The target is DNA-deoxyinosine glycosylase from an unclassified Hydrogenophaga.

Target sequence: MSRLLGLAPVLDAHTRVLVLGSFPGAASLRARQYYGHPQNHFWKILGALWQLPLPAMAYAERVAVLHERGLGVWDVYGACEREGSLDANIRNAEVNDFAWVQRSCPRLEAIAHNGGESFRHAKHTEQLGVPVYKLPSTSPANASWSFDRKFAAWSEVLMRHTGV

Starting nanobody, numbered sequentially along the chain: QVQLQESGGGLVQPGGSLTLSCAASGYPIVFLYMGWFRQAPGKENEGVAAIEGGGSITTYADSVKGRFTISRDNAKDTVYLRMNSLKPEDTAIYYCASINSLILESGSADYWGQGTQVTVSS

Computed backbone of the complex, before any changes:
């Protein structure tokens, strides 16, 4: 129905891994914050990995930690039409241009797609010349994966590239 | 943090053109979404145009579509607003901002410039 516009990336010249979702959910758009739904596991996973109380921290502090740890966050779609928050309802999506990331992030080591809708666009991110991973979606819609399974998969990729 | 300074405002006749510039320092703008906002006397701040980091996605307020063009030169850390076919209702202080989304609302802005006055009058 109405055109939705995504969020600005969390990136800098030191980014080593770029995490790409599909498009922000409704809670994230309202808050203008990545992974803002209280039941999304993204911040809980990173908090467990880095042993920081990320879900309880202010968003600006969480973003500072992302930069410090070399983790970038963005989405595959910059704009779309969608009813609700489900990936299945995304229509008329515009895919972000990723070519500039290669030039601007010389320390980039990997792309990690958060979920299957994001991963459908791996051929665009494979052109950046780094390994591309599919990770289990952190969305509450991913009911088939327990927190522990998601944590194990995410930890394997992030520990390989961002260090501890 | 990024610091933003607008320039290029001034007095122009109806139907005229101006190009505003926004010089950024302290942070590379390629990592930032950027926008232009304006506030006319007695009116609320309104979004005018926004552009994503690579320049491929732009948005415009309905009132300026077809007349205004936002662009960026990431090598110079500069954002532009080319304003054609100016009307008296375009009279406002124009602000450059870094934004966390392309939504044309002042709540999306993280850091603001100082503003530059554009006056459209005969």
């Amino acid at each position: 129905m109405s055109r939705l516009l995504g969020l600005a990336p969390v990136l800098d010249a030191h980014t080593r891994v770029l995490v790409l979702g599909s498009f922000p959910g409704a809670a994230s758009l309202r808050a203008r914050q990545y992974y803002g739904h209280p039941q999304n596991h993204f911040w809980k996973i990173l908090g467990a990995l880095w042993q920081l109380p990320l879900p309880a921290m202010a968003y600006a502090e969480r973003v500072a930690v992302l930069h410090e740890r070399g983790l970038g966050v963005w989405d595959v779609y910059g704009a779309c039409e969608r009813e609700g928050s489900l990936d299945a309802n995304i229509r008329n999506a515009e895919v972000n241009d990723f070519a500039w990331v290669q030039r601007s992030c010389p320390r980039l080591e990997a792309i990690a797609h958060n979920g299957g809708e994001s991963f459908r666009h791996a051929k665009h991110t494979e052109q950046l010349g780094v390994p591309v991973y599919k990770l289990p979606s952190t969305s509450p819609a991913n009911a088939s994966w327990s927190f522990d399974r998601k944590f194990a998969a995410w930890s394997e990729v992030l520990m390989r590239h961002t260090g501890v | 943090q990024v610091q933003l300074q607008e320039s290029g405002g001034g007095l122009v006749q109806p139907g005229g053109s101006l190009t505003l510039s926004c010089a950024a320092s302290g942070y590379p703008i390629v990592f930032l979404y950027m926008g232009w906002f304006r506030q006319a006397p007695g009116k609320e701040n309104e979004g005018v145009a926004a552009i994503e980091g690579g320049g491929s996605i732009t948005t415009y307020a309905d009132s300026v579509k077809g007349r205004f063009t936002i662009s960026r030169d990431n090598a110079k850390d500069t954002v532009y607003l080319r304003m054609n076919s100016l009307k008296p209702e375009d009279t406002a202080i124009y602000y450059c901002a870094s934004i966390n989304s392309l939504i044309l609302e002042s709540g999306s802005a993280d850091y603001w410039g100082q503003g530059t006055q554009v006056t459209v009058s005969s």

Every structure and outcome here is predicted by a model, and none is measured.

## Step 1: S101G+E105D

We begin in the binder's CDR3, where Ser101 rests against target Leu7 and Glu105 forms a salt bridge with target Arg32. The pair is computed to be strongly unfavorable, with no reliable binding pose. Glycine may loosen the loop, or the shorter aspartate may fall short of the arginine.

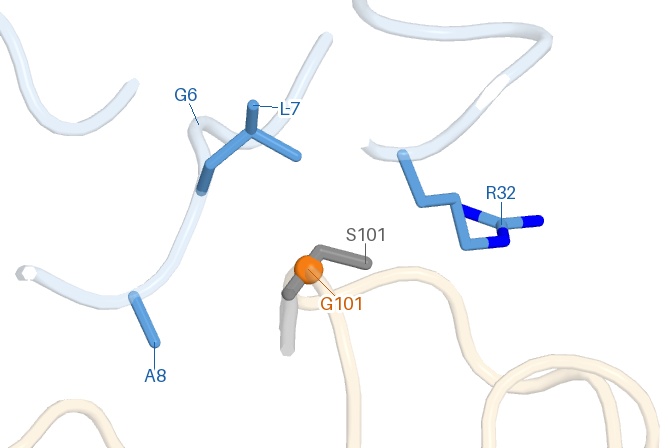
S101G near target Leu7, Ala8 and Arg32, with the old side chain gray, the new one orange and the target blue. These views use one predicted model apiece and draw its polar contacts as dashes; the text follows the consensus of the predictions, so the two can differ.

## Step 2: F31Y+Y33H

In CDR1, Phe31 nestles among target Leu11, Asp12, Ala13, Trp100, Ser104 and Cys105. Tyr33 covers target Leu7, Ala8, Pro9 and Trp74, hydrogen-bonding to the last. Changing both is computed to be highly unfavorable, and the model cannot confidently place the binder. Added polarity may suit these largely nonpolar patches poorly.

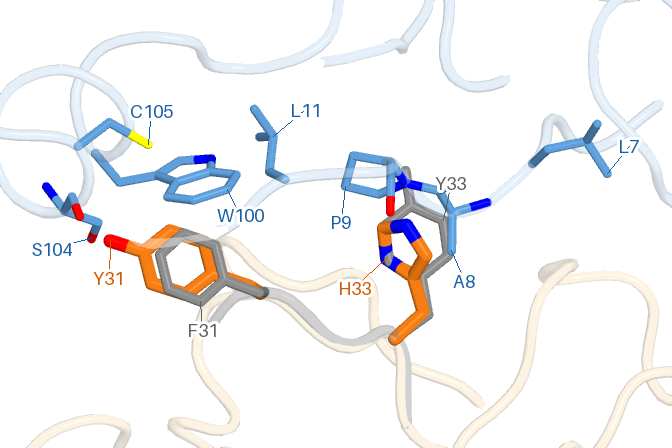
F31Y+Y33H laid onto the parent's pose, near target Pro9, Leu11 and Trp100.

## Step 3: N100D+I103W

CDR3's Asn100 makes a backbone-to-backbone hydrogen bond with target Ala8 and leans on target Arg32, while Ile103 touches target Leu5. The result is computed to be roughly neutral, so the parent stays. Asp100 keeps both contacts, plausibly because it has asparagine's shape, and Trp103 additionally reaches target Leu4 without evident benefit.

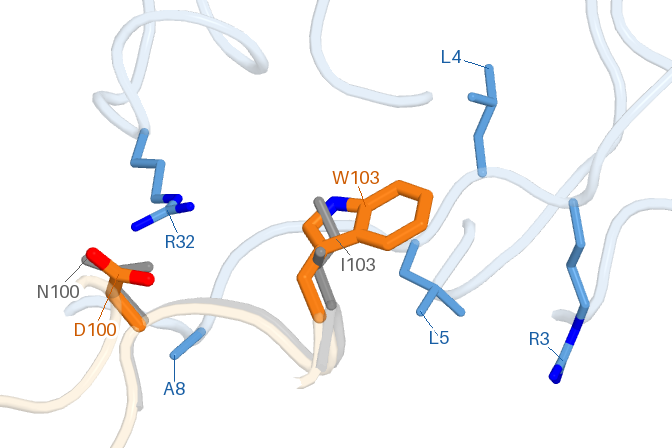
N100D+I103W beside target Leu4, Leu5, Ala8 and Arg32.

## Step 4: V30L+N100W

Now we enlarge CDR1's Val30, which touches target Trp100, and the binder's Asn100, beside target Ala8 and Arg32. This is computed to be very unfavorable. No dependable pose emerges, perhaps because one or both sites lack room.

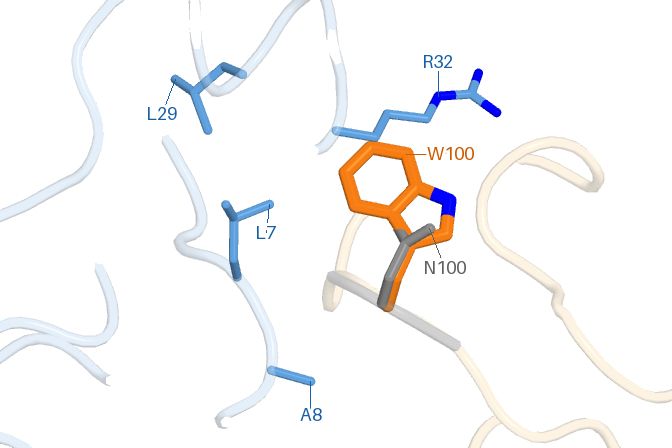
N100W near target Leu7, Ala8 and Arg32.

## Step 5: Y27W+N100H

Tyr27 in CDR1 hydrogen-bonds to the backbone of target Leu11, as Asn100 does to target Ala8. Their replacement is computed to be strongly unfavorable, leaving the pose uncertain. Tryptophan lacks tyrosine's hydroxyl, and a ring at 100 might disturb the backbone pairing.

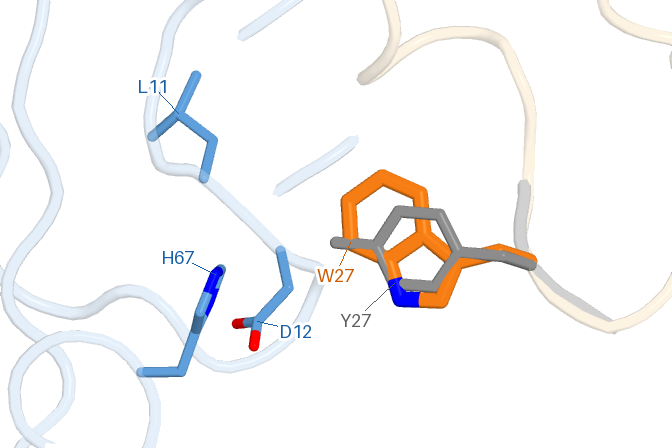
Y27W laid onto the parent's pose, near target Leu11, Asp12 and His67.

## Step 6: F31N+G107Q

Phe31 sits between target Leu11 and Trp100, while CDR3's Gly107 only grazes target Arg32. This combination is computed to be highly unfavorable, without a credible pose. Losing the aromatic ring is the likelier cause, though the glutamine may contribute.

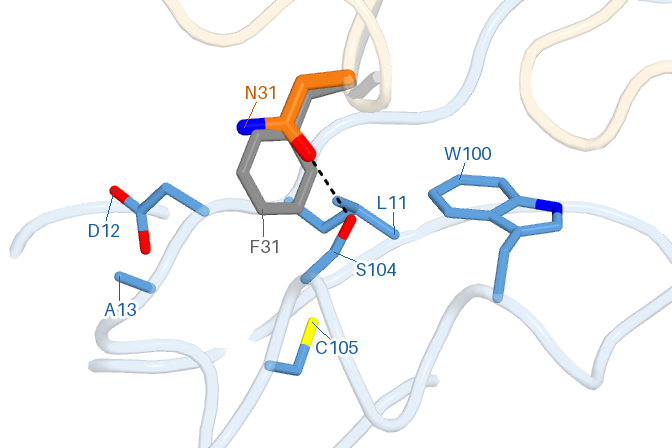
F31N among target Leu11, Ala13, Trp100 and Cys105.

## Step 7: Y27F+V30I

Here Tyr27, bonded to the backbone of target Leu11, loses its hydroxyl, and Val30, against target Trp100, gains a carbon. These small changes are computed to be very unfavorable, and the placement becomes unreliable. A lost hydrogen bond or crowding could explain it.

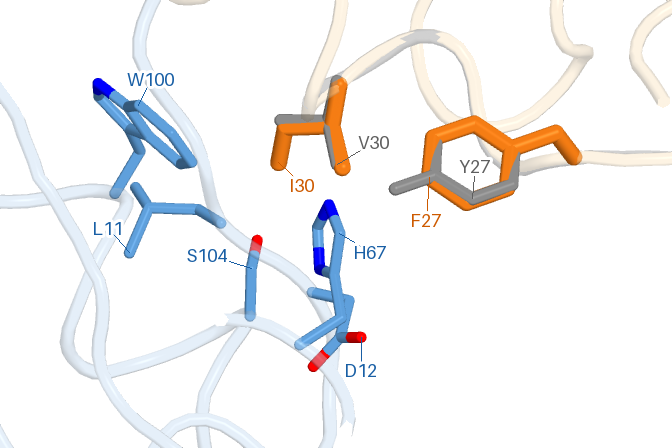
Y27F+V30I laid onto the parent's pose, near target Leu11 and Trp100.

## Step 8: V30I+F31Y

Val30 and Phe31 both touch target Trp100, and each grows by one heavy atom. The outcome is computed to be strongly unfavorable, again with no convincing pose. The fit here may be tight, although we cannot separate the two mutations.

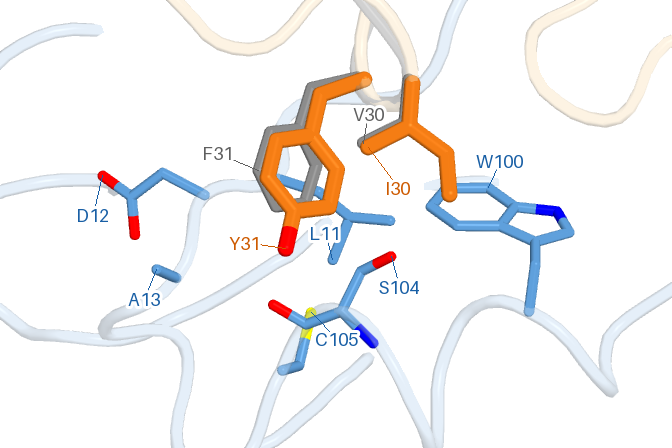
V30I+F31Y laid onto the parent's pose, near target Leu11, Trp100 and Ser104.

## Step 9: L102I+S108T

Back in CDR3, Leu102 lies on target Leu5 and Ser108 brushes target Arg32. The pair is computed to be highly unfavorable. Ile102 still meets Leu5 and Thr108 now presses on Arg32, but Phe31 loses target Ala13 and Ser101 loses target Leu7. Branching next to the backbone may shift the loop and how the binder sits.

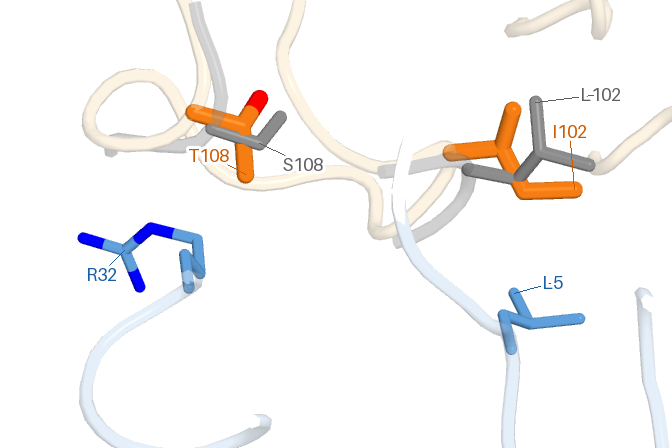
L102I+S108T beside target Leu5 and Arg32.

## Step 10: Y33F+S56Y

Tyr33 spans target Leu7 to Pro9 and hydrogen-bonds to target Trp74, while CDR2's Ser56 hardly reaches target Asp97. These mutations are computed to be very unfavorable, and no pose is trustworthy. Removing Tyr33's hydroxyl probably costs that bond, though bulk at 56 could also interfere.

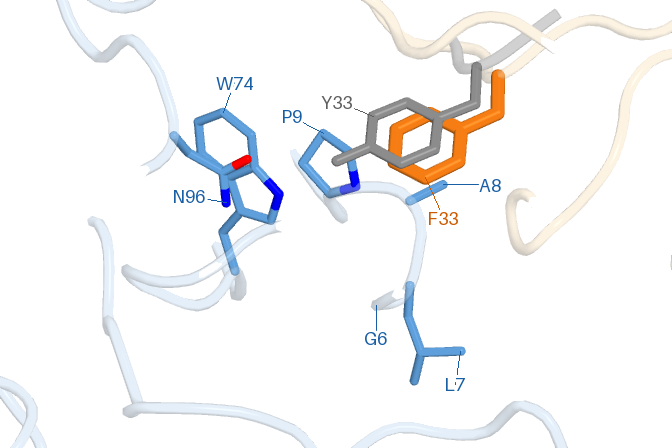
Y33F near target Leu7, Pro9 and Trp74.

## Step 11: E52D+I103V

We shorten CDR2's Glu52, which skims target Trp74 and Trp100, and CDR3's Ile103, on target Leu5. The change is computed to be favorable and becomes the parent. Asp52 lightly touches target Asn96, and Val103 keeps Leu5. Binder Ile57 gains target Glu94, while Ser101 loses target Leu7. Pulling a carboxylate back from two tryptophans may help, but neither mutation is isolated.

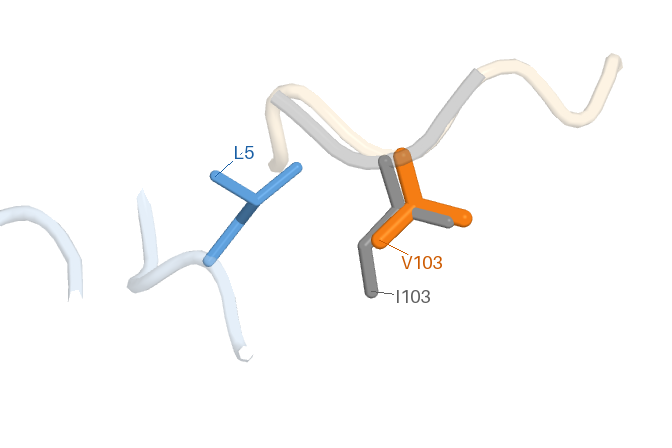
I103V beside target Leu5.

## Step 12: L32F+G107S

CDR1's Leu32 has no consistent target contact, and Gly107 just grazes target Arg32. Against the new parent, the pair is computed to be strongly unfavorable, with no reliable pose. The contacts do not explain this, though phenylalanine might reshape CDR1.

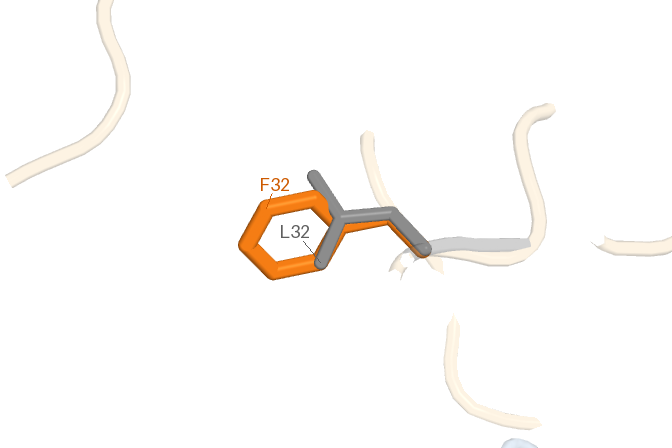
L32F laid onto the parent's pose, with no target residue close enough to draw.

## Step 13: F31W+G107A

We return to Phe31, between target Leu11 and Trp100, and Gly107, near target Arg32. Enlarging both is computed to be highly unfavorable, and the model settles on no clear pose. Tryptophan may be too big for the space phenylalanine fills.

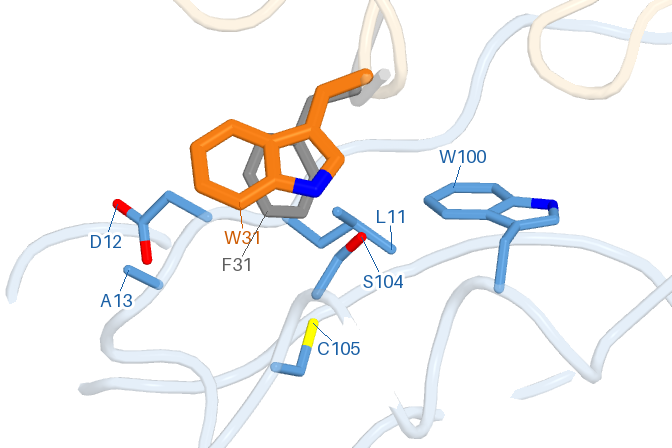
F31W among target Leu11, Ala13, Trp100 and Cys105.

## Step 14: G53N+G107E

CDR2's Gly53 makes no lasting target contact, and Gly107 sits at the fringe of target Arg32. Replacing them is computed to be favorable, and both mutations carry forward. Asn53 now lies against target Trp100, plausibly filling a gap. Glu107 still only brushes Arg32, so any help from its charge would probably act at a distance.

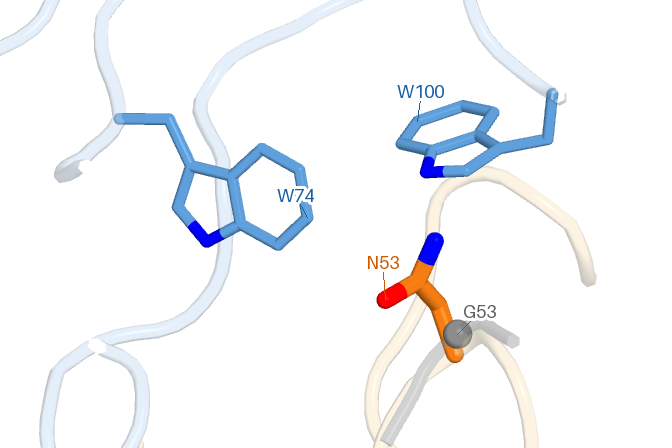
G53N near target Trp74 and Trp100.

## Step 15: G54P+N100G

CDR2's Gly54 has no regular partner, while Asn100 contacts target Ala8 and Arg32. This step is computed to be favorable and gives us the next parent. Pro54 meets target Asp97 and Trp100, and Gly100 gives up Arg32 but keeps the backbone bond to Ala8.

Elsewhere, binder Val30 gains target Ser104, Asn53 gains target Pro9 and Ser101 regains target Leu7, while Ile57 loses target Glu94. Proline may stiffen CDR2, and glycine may let CDR3 settle closer.

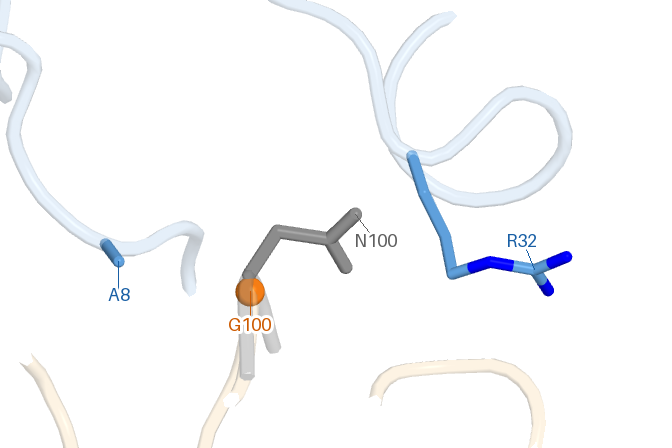
N100G beside target Ala8 and Arg32.

## Step 16: V103F+S108R

Val103 rests on target Leu5, and Ser108 lightly touches target Arg32. The pair is computed to be unfavorable, so the parent stays. Phe103 keeps Leu5 and binder Ser56 gains a hydrogen bond to target Asp97, but Arg108 lies against Arg32. Since tryptophan was tolerated at 103 earlier, charge repulsion seems a likelier cause than bulk.

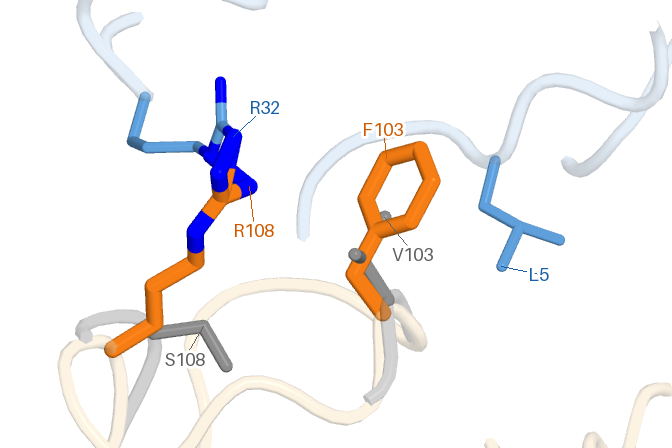
V103F+S108R beside target Leu5 and Arg32.

## Step 17: F31Y+E107D

Phe31 still sits between target Leu11 and Trp100, and Glu107 skirts target Arg32. These mutations are computed to be very unfavorable, with no dependable pose. All three variants carrying Tyr31 fare this way, which suggests that its hydroxyl fits poorly, though it never appears alone.

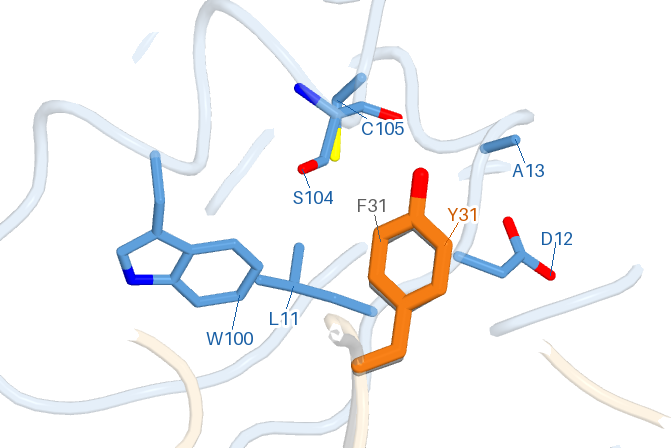
F31Y laid onto the parent's pose, near target Leu11, Trp100 and Cys105.

## What the target wants

The best design comes from step 15 and carries E52D+G53N+G54P+N100G+I103V+G107E. It is computed to be far more favorable than the start, with a confidently predicted interface.

Final sequence: QVQLQESGGGLVQPGGSLTLSCAASGYPIVFLYMGWFRQAPGKENEGVAAIDNPGSITTYADSVKGRFTISRDNAKDTVYLRMNSLKPEDTAIYYCASIGSLVLESESADYWGQGTQVTVSS

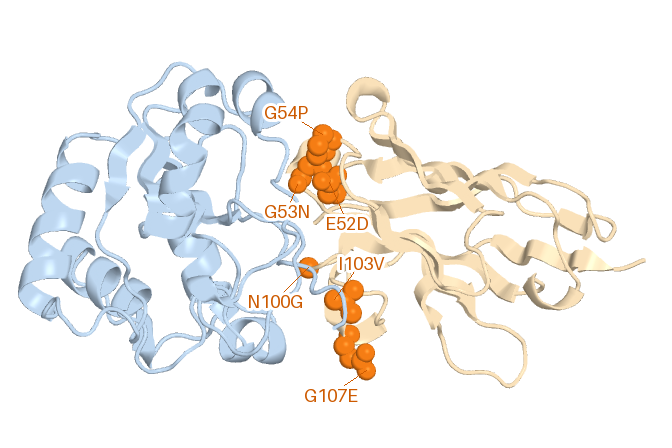
The final complex, with the target pale blue, the binder pale orange and side chains that differ from the start as orange spheres.

Because mutations come in pairs, preferences at single positions are inferences. In CDR1, the predictions favor compact Val30 and nonpolar Phe31 against the target's Trp100 helix, and Tyr33 lying across target Leu7 to Pro9 while hydrogen-bonding to Trp74. In CDR2, they favor modestly sized Asn53 and Pro54 against target Trp100, with Ile57 on target Gly78 and Thr59 on target Leu5.

In CDR3, they favor a small residue at 100, ideally glycine, that preserves the backbone bond to target Ala8. Ser101 meets target Leu7, while hydrophobic Leu102 and Val103 cover target Leu5.

The predictions argue against replacing Phe31 or Tyr33, enlarging Val30, putting an aromatic ring at 100, adding branching next to the backbone at 102 and 108 together, or bringing positive charge near target Arg32. They also favor leaving Tyr27 and Glu105 alone, although neither is among the final design's main contacts.